Researcher: A tryptophan on a β-strand marks this site on the target, a glycosyltransferase family 2 protein from Corallococcus carmarthensis. The binder is a nanobody, numbered sequentially along its chain.

Target sequence: MSNPTPKRPRVSVVIPAFNVERYLGAALASALGQTVEDVEVVVVDDGSTDGTVAVARGQGDARVRVFENERNQGPARTRNVAIEQARGEWIAILDADDWWKQDRLERLLGNRPANDVP

Starting nanobody: QVQLVESGGGLVQAGGSLRLSCAASGFTSGIAITAWYRQAPGKEREWVAAINSSDGSTRYADSVKGRFTISRDNAKNTVYLQMNSLKPEDTAVYYCNVLLREAEGFYKIYWGQGTQVTVSA

Modeller: That tryptophan is the target's Trp90. The binder's CDR3 runs alongside it, pairing backbones with target Glu89, Ile91 and Ile93. Every structure and binding change here is a computed prediction, not an observation.

Researcher: The first design makes G105L and K108L in CDR3. Gly105 hydrogen-bonds to target Ile93 through the backbone; Lys108 lies against target Trp90 and salt-bridges Glu89. True or false: it binds less well than the start, our incumbent.

Modeller: True, as predicted. Both leucines keep the old neighbours, but the salt bridge disappears, a plausible cause.

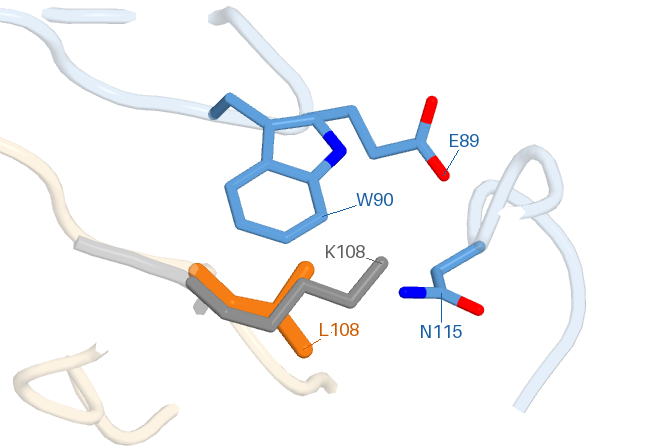
K108L near target Glu89 and Trp90, with the old side chain gray, the new one orange and target residues blue. Only one of the repeated predictions is pictured each time, with dashes for its possible hydrogen bonds; a bond that most other predictions lack is treated as absent in the text.

Researcher: Characterise G105L alone, at that backbone link to target Ile93.

Modeller: Neutral: predicted binding is about the same, so the incumbent stays. Leucine keeps the hydrogen bond and adds contact with Ile93. That points to K108L as the earlier liability.

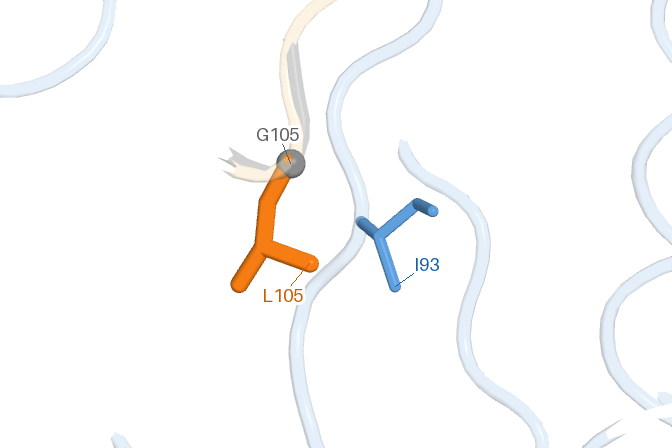
G105L beside target Ile93.

Researcher: Next come L99D, F106I and I109M in CDR3. Leu99 touches target Ile83 and Ile91; Phe106 sits among target Trp90, Ala92, Leu108 and Leu109; Ile109 meets target Ile91 and Glu89's backbone. Would you expect a looser hold?

Modeller: Yes, far looser in the prediction, with no reliable placement of the binder. A charge facing isoleucines or the missing aromatic ring could be responsible.

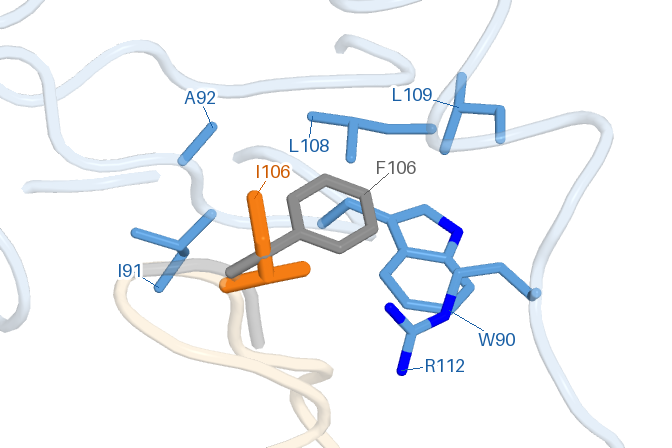
F106I with target Trp90, Ala92, Leu108 and Leu109.

Researcher: Now F106K, Y107W and I109A. Phe106 and Ile109 start as before, while Tyr107 pairs backbones with target Ile91 and covers Ile91 and Ile93. True or false: binding falls below the incumbent's.

Modeller: True, it is predicted to fall a long way, and the pose is too uncertain to read. Lysine seems ill suited to a hydrophobic patch, though the other substitutions may contribute.

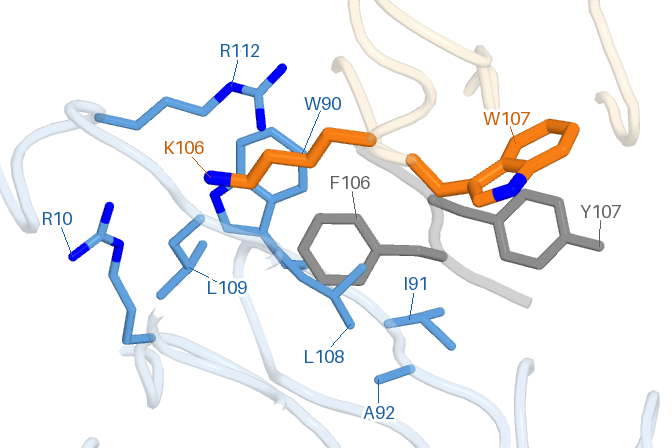
Y107W and F106K laid onto the incumbent's pose, near target Trp90, Ile91 and Leu108.

Researcher: Characterise R101Y, E102I and I109M, all in CDR3. Arg101 has no steady partner, Glu102 touches target Trp90 and salt-bridges Arg112, and Ile109 rests against target Ile91.

Modeller: Favourable: predicted binding improves, and all three carry forward in a new incumbent. Tyr101 stays free, Ile102 keeps Trp90 without the salt bridge, and Met109 retains Ile91 and the backbone bond to Glu89. A nonpolar neighbour may suit the tryptophan, but the credit cannot be divided.

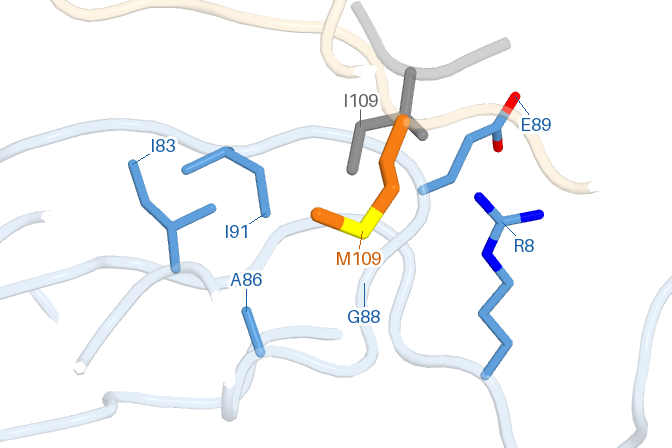
I109M among target Ile83, Glu89 and Ile91.

Researcher: Would S29Y, at a CDR1 position with no regular contact, plus G105N, opposite target Ile93, loosen the hold?

Modeller: No, the modelled hold is essentially unchanged, and neither is kept. Tyr29 reaches target Pro113 and Asn105 leans on Ile93, while binder Tyr37 loses a hydrogen bond to target Glu84's backbone. Gains and losses may cancel.

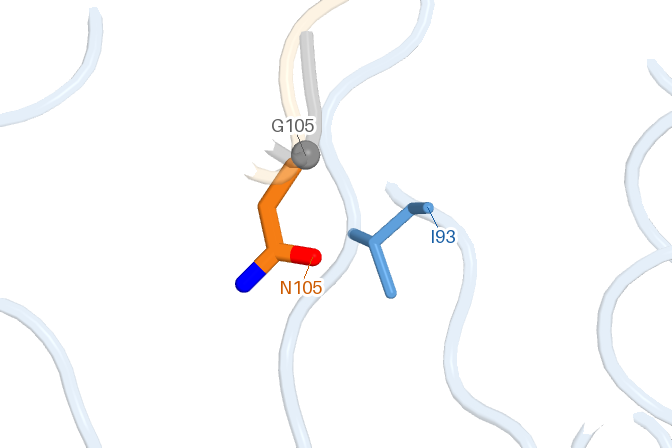
G105N beside target Ile93.

Researcher: Take A103L and K108S in CDR3. Ala103 has no steady contact, and Lys108 engages target Glu89 and Trp90. True or false: this design binds less well.

Modeller: True, much less well by prediction. Leu103 only grazes target Leu108, and Ser108 keeps Trp90 but loses Glu89. The missing positive charge is again a suspect, although A103L could add to the cost.

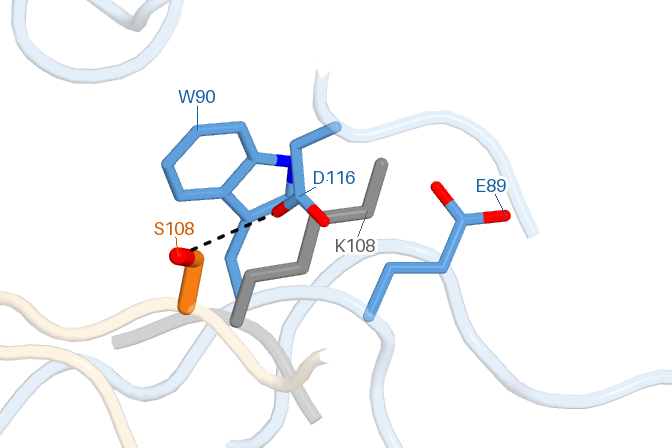
K108S near target Glu89, Trp90 and Asp116.

Researcher: Characterise I102Q, F106S and M109T. Ile102 touches target Trp90, Phe106 fills the hydrophobic patch, and Met109 meets target Glu89 and Ile91.

Modeller: Strongly unfavourable: computed binding suffers. Gln102 keeps Trp90, and Thr109 adds hydrogen bonds to target Arg8 and the backbone of Gly88 and Glu89. Ser106, however, reaches only target Leu108. New polar bonds apparently cannot replace the lost hydrophobic burial.

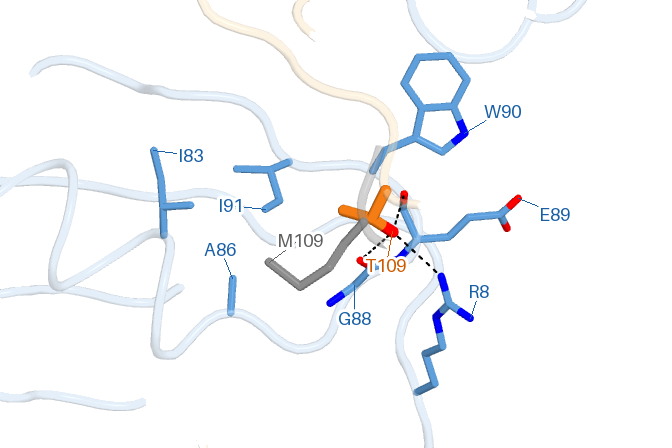
M109T with target Arg8, Gly88, Glu89 and Ile91.

Researcher: Would you expect I102E and F106E, replacing two neighbours of target Trp90, to loosen the grip?

Modeller: Yes, the predicted loss is large, and the pose shifts. Glu102 salt-bridges target Arg112, and Glu106 salt-bridges target Arg104, keeping only Leu108 from its old patch. Charge pairing seems a poor trade for the ring.

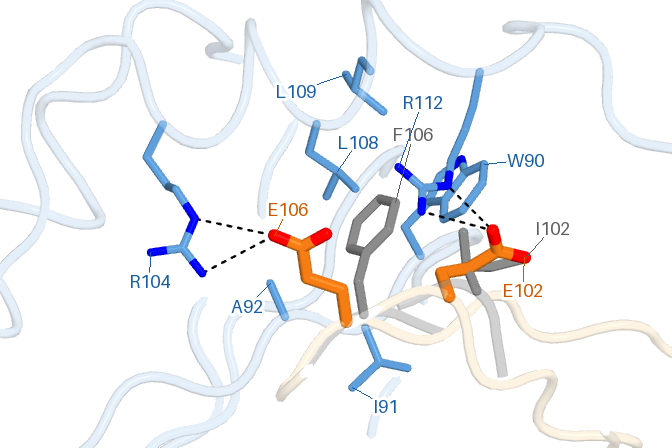
F106E and I102E near target Trp90, Arg104, Leu108 and Arg112.

Researcher: Consider I102V, Y107F and K108E. Ile102 touches target Trp90, Tyr107 meets target Ile93 and Ile91's backbone, and Lys108 pairs with target Glu89. True or false: binding weakens.

Modeller: True, in the prediction. Val102 moves to target Arg112 and Pro113, Phe107 covers both isoleucines, and binder Thr28 gains target Asp116. Glu108 loses the salt bridge and is probably repelled by Glu89, though that effect is not isolated.

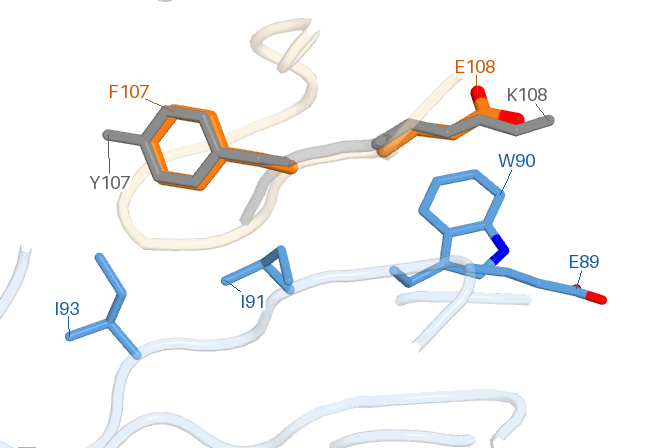
K108E and Y107F against target Glu89, Trp90, Ile91 and Ile93.

Researcher: Characterise I33R in CDR1, where the isoleucine only brushes target Asn80.

Modeller: Favourable: modelled binding improves, and Arg33 joins the incumbent. It lightly touches target Asn80, Ile83 and Glu84. Attraction to the acidic Glu84 is plausible, but no salt bridge appears, so the explanation is tentative.

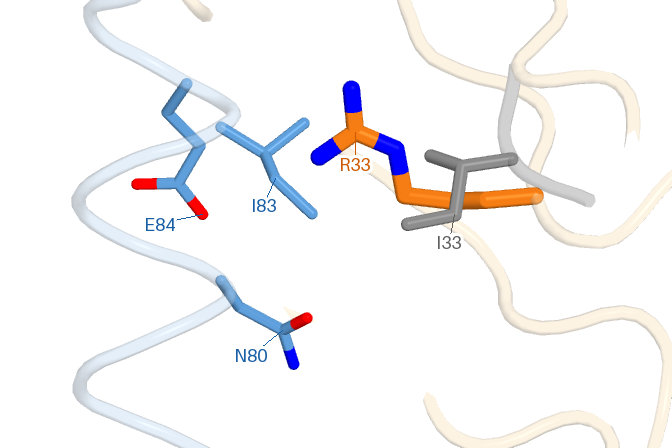
I33R facing target Asn80, Ile83 and Glu84.

Researcher: Thr28 in CDR1 skims target Asn115, and Asn52 in CDR2 has no steady partner. Would T28I with N52T loosen the hold?

Modeller: No, it is predicted to tighten, and both carry forward. Neither new side chain makes a lasting contact. Instead, binder Gln1 gains target Pro118 and a backbone bond to Asn115, and binder Arg59 reaches target Asn80. The benefit may be indirect.

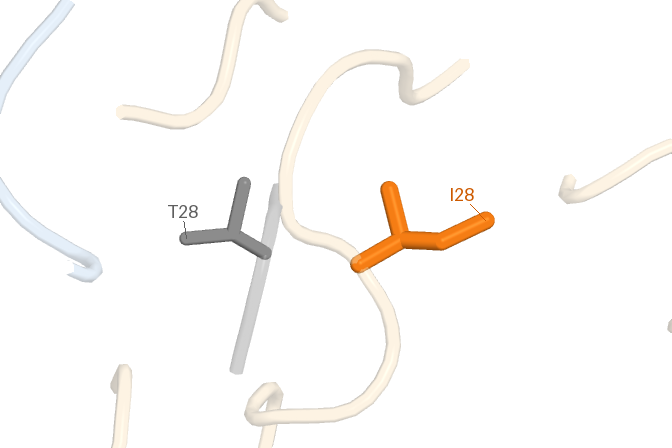
T28I with the old binder laid onto the new pose and no target residue close enough to draw.

Researcher: Next are R33Y, I102E and E104P. Arg33 now grazes target Ile83, Ile102 touches target Trp90, and binder Glu104 is free. True or false: this binds less well than the incumbent.

Modeller: True, far less well as modelled. Tyr33 brushes target Ile83 and Glu84, Glu102 regains target Arg112, and Pro104 skims target Arg104. The pose shifts, undoing the recent gains at binder Gln1 and Arg59. Proline may distort the loop, or the arginine may be missed.

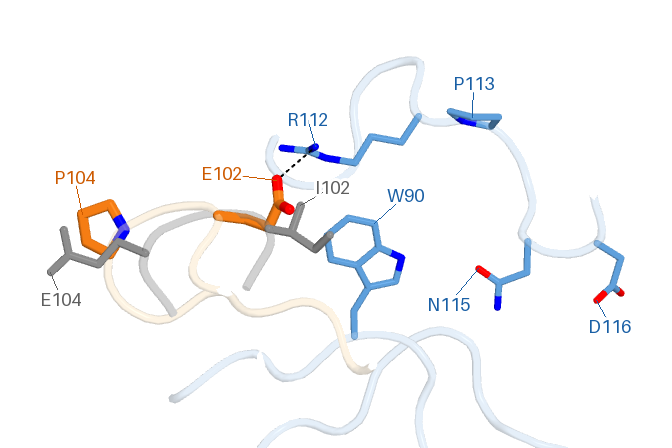
I102E and E104P near target Trp90 and Arg112.

Researcher: Characterise F27G, R33Y and Y107D. Phe27 in CDR1 touches target Asn115, Arg33 skims target Ile83, and Tyr107 covers target Ile93.

Modeller: Very unfavourable for predicted binding. Gly27 loses its contact and Tyr33 merely grazes Ile83. Asp107 keeps its backbone bond to target Ile91 but leaves Ile93, suggesting that strand pairing needs hydrophobic cover too. Any of the three could contribute.

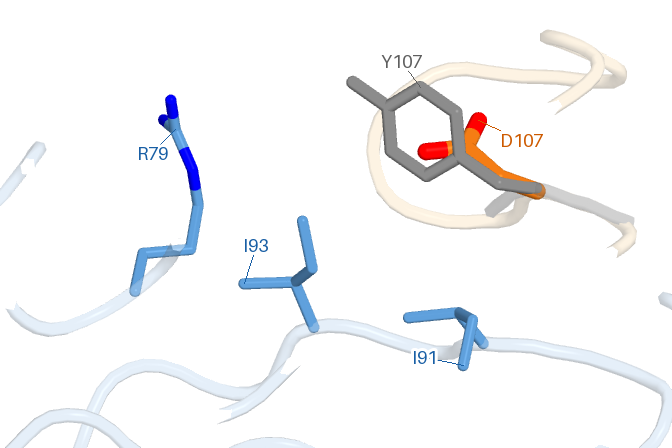
Y107D near target Arg79, Ile91 and Ile93.

Researcher: Would L99F, I102V and F106H loosen the hold? Leu99 spans target Ile83 and Ile91, Ile102 touches target Trp90, and Phe106 occupies its patch.

Modeller: Yes, greatly, according to the model. Phe99 loses Ile91, Val102 keeps Trp90, and His106 retains target Ala92 and Leu108 but loses Trp90 and Leu109. A smaller, more polar ring probably fills that space poorly, though it is not tested alone.

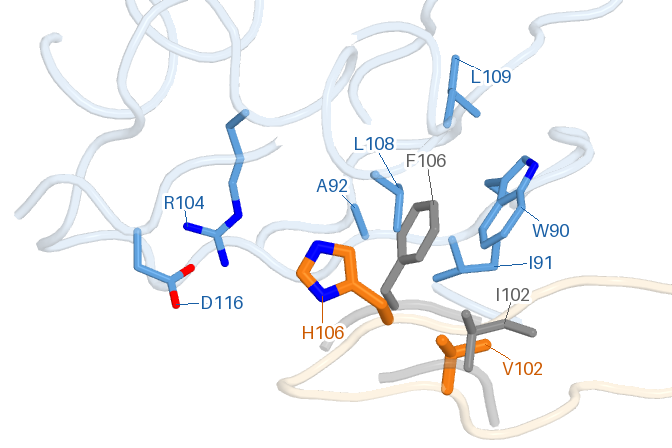
F106H and I102V near target Trp90, Ala92, Leu108 and Leu109.

Researcher: Now R33L and G105I, replacing the arginine near target Ile83 and the glycine bonded to target Ile93. True or false: binding declines.

Modeller: True, the computed decline is steep. Leu33 just brushes Ile83, while Ile105 keeps the backbone bond and touches target Ala92 and Ile93. Since position 105 tolerates leucine, losing Arg33 is a reasonable suspect, although isoleucine's branching could also matter.

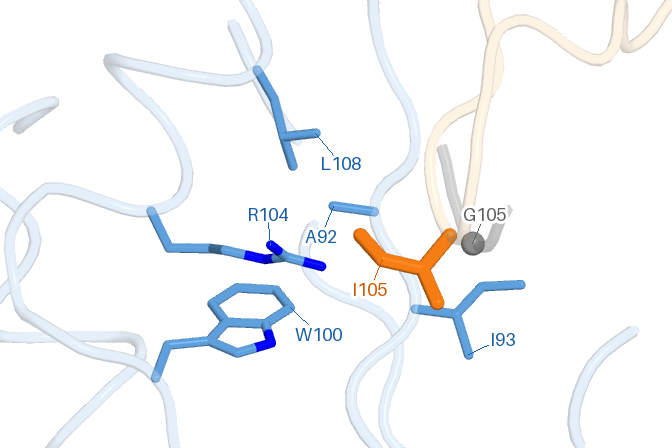
G105I beside target Ala92 and Ile93.

Researcher: Characterise F106R alone, replacing the ring among target Trp90, Ala92, Leu108 and Leu109.

Modeller: Sharply unfavourable: predicted binding suffers. Arginine retains only Leu108, and elsewhere binder Leu99 loses target Ile91 and binder Lys108 loses target Asp116. This single substitution is the clearest evidence that the patch favours a hydrophobic ring.

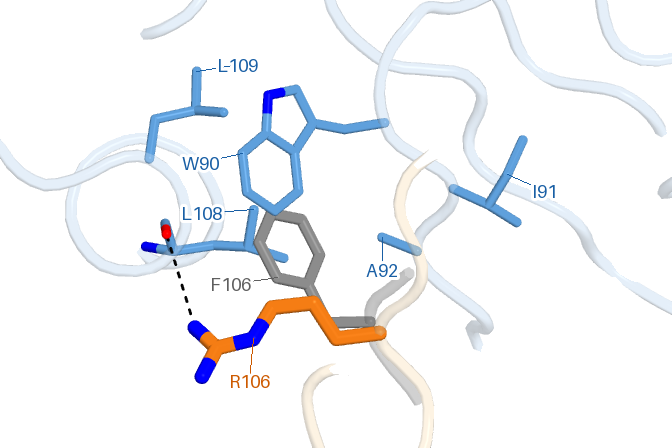
F106R with target Trp90, Ala92, Leu108 and Leu109.

Researcher: Would you expect G105T, at the backbone link to target Ile93, to loosen the hold?

Modeller: No, the predicted hold is about the same, and the incumbent stays. Threonine preserves the bond and touches Ile93, while binder Ile102 gains target Asp116. Threonine branches like isoleucine, which shifts suspicion further towards R33L in the earlier pair.

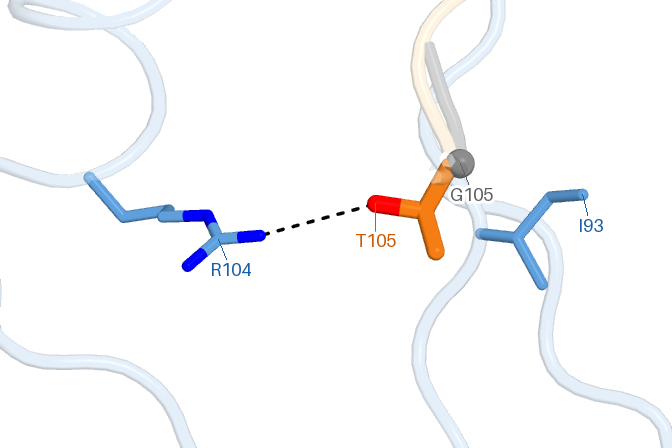
G105T near target Ile93 and Arg104.

Researcher: Arg59 in CDR2 touches target Asn80 and salt-bridges Glu84. True or false: R59P binds less well.

Modeller: True, predicted binding is weaker. Proline makes no steady contact. The lost salt bridge is the likely reason, though proline may also disturb the binder's backbone.

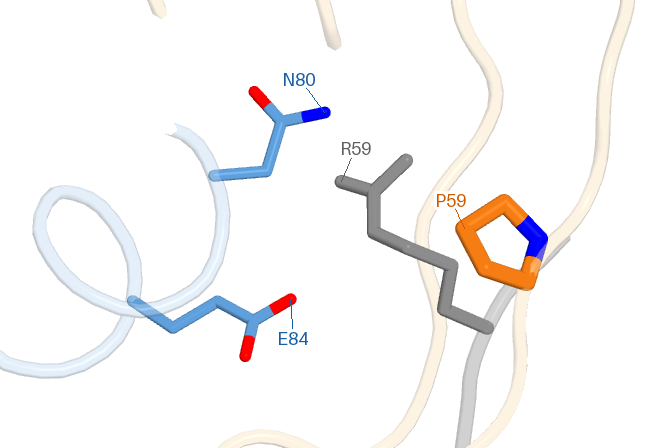
R59P facing target Asn80 and Glu84.

Researcher: Which design is best overall?

Modeller: The incumbent carrying T28I, I33R, N52T, R101Y, E102I and I109M. It is predicted to bind far better than the start, with a confidently modelled interface.

Final sequence: QVQLVESGGGLVQAGGSLRLSCAASGFISGIARTAWYRQAPGKEREWVAAITSSDGSTRYADSVKGRFTISRDNAKNTVYLQMNSLKPEDTAVYYCNVLLYIAEGFYKMYWGQGTQVTVSA

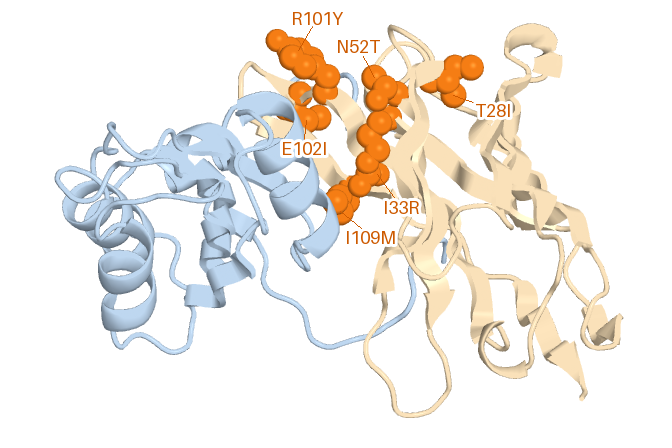
The final complex, with the target pale blue, the binder pale orange and side chains that differ from the start as orange spheres.

Researcher: What does this target want from a binder?

Modeller: The predictions favour a CDR3 whose backbone at 105, 107 and 109 pairs with the target's strand edge at Ile93, Ile91 and Glu89. Binder Phe106 anchors it among target Trp90, Ala92, Leu108 and Leu109; every design replacing that phenylalanine fares far worse. Binder Leu99, Ile102, Tyr107 and Met109 supply nonpolar cover for target Ile83, Trp90, Ile91 and Ile93, though their evidence comes from combined substitutions.

Around that core, the predictions favour positive side chains: binder Lys108 for target Glu89 and Asp116, Arg59 for target Glu84, and Arg33 nearby, despite its light contact. Binder position 105 accepts several side chains without a predicted gain. They argue against removing those positive charges, putting polar or charged residues at 106, or trading hydrophobic burial for extra hydrogen bonds and salt bridges.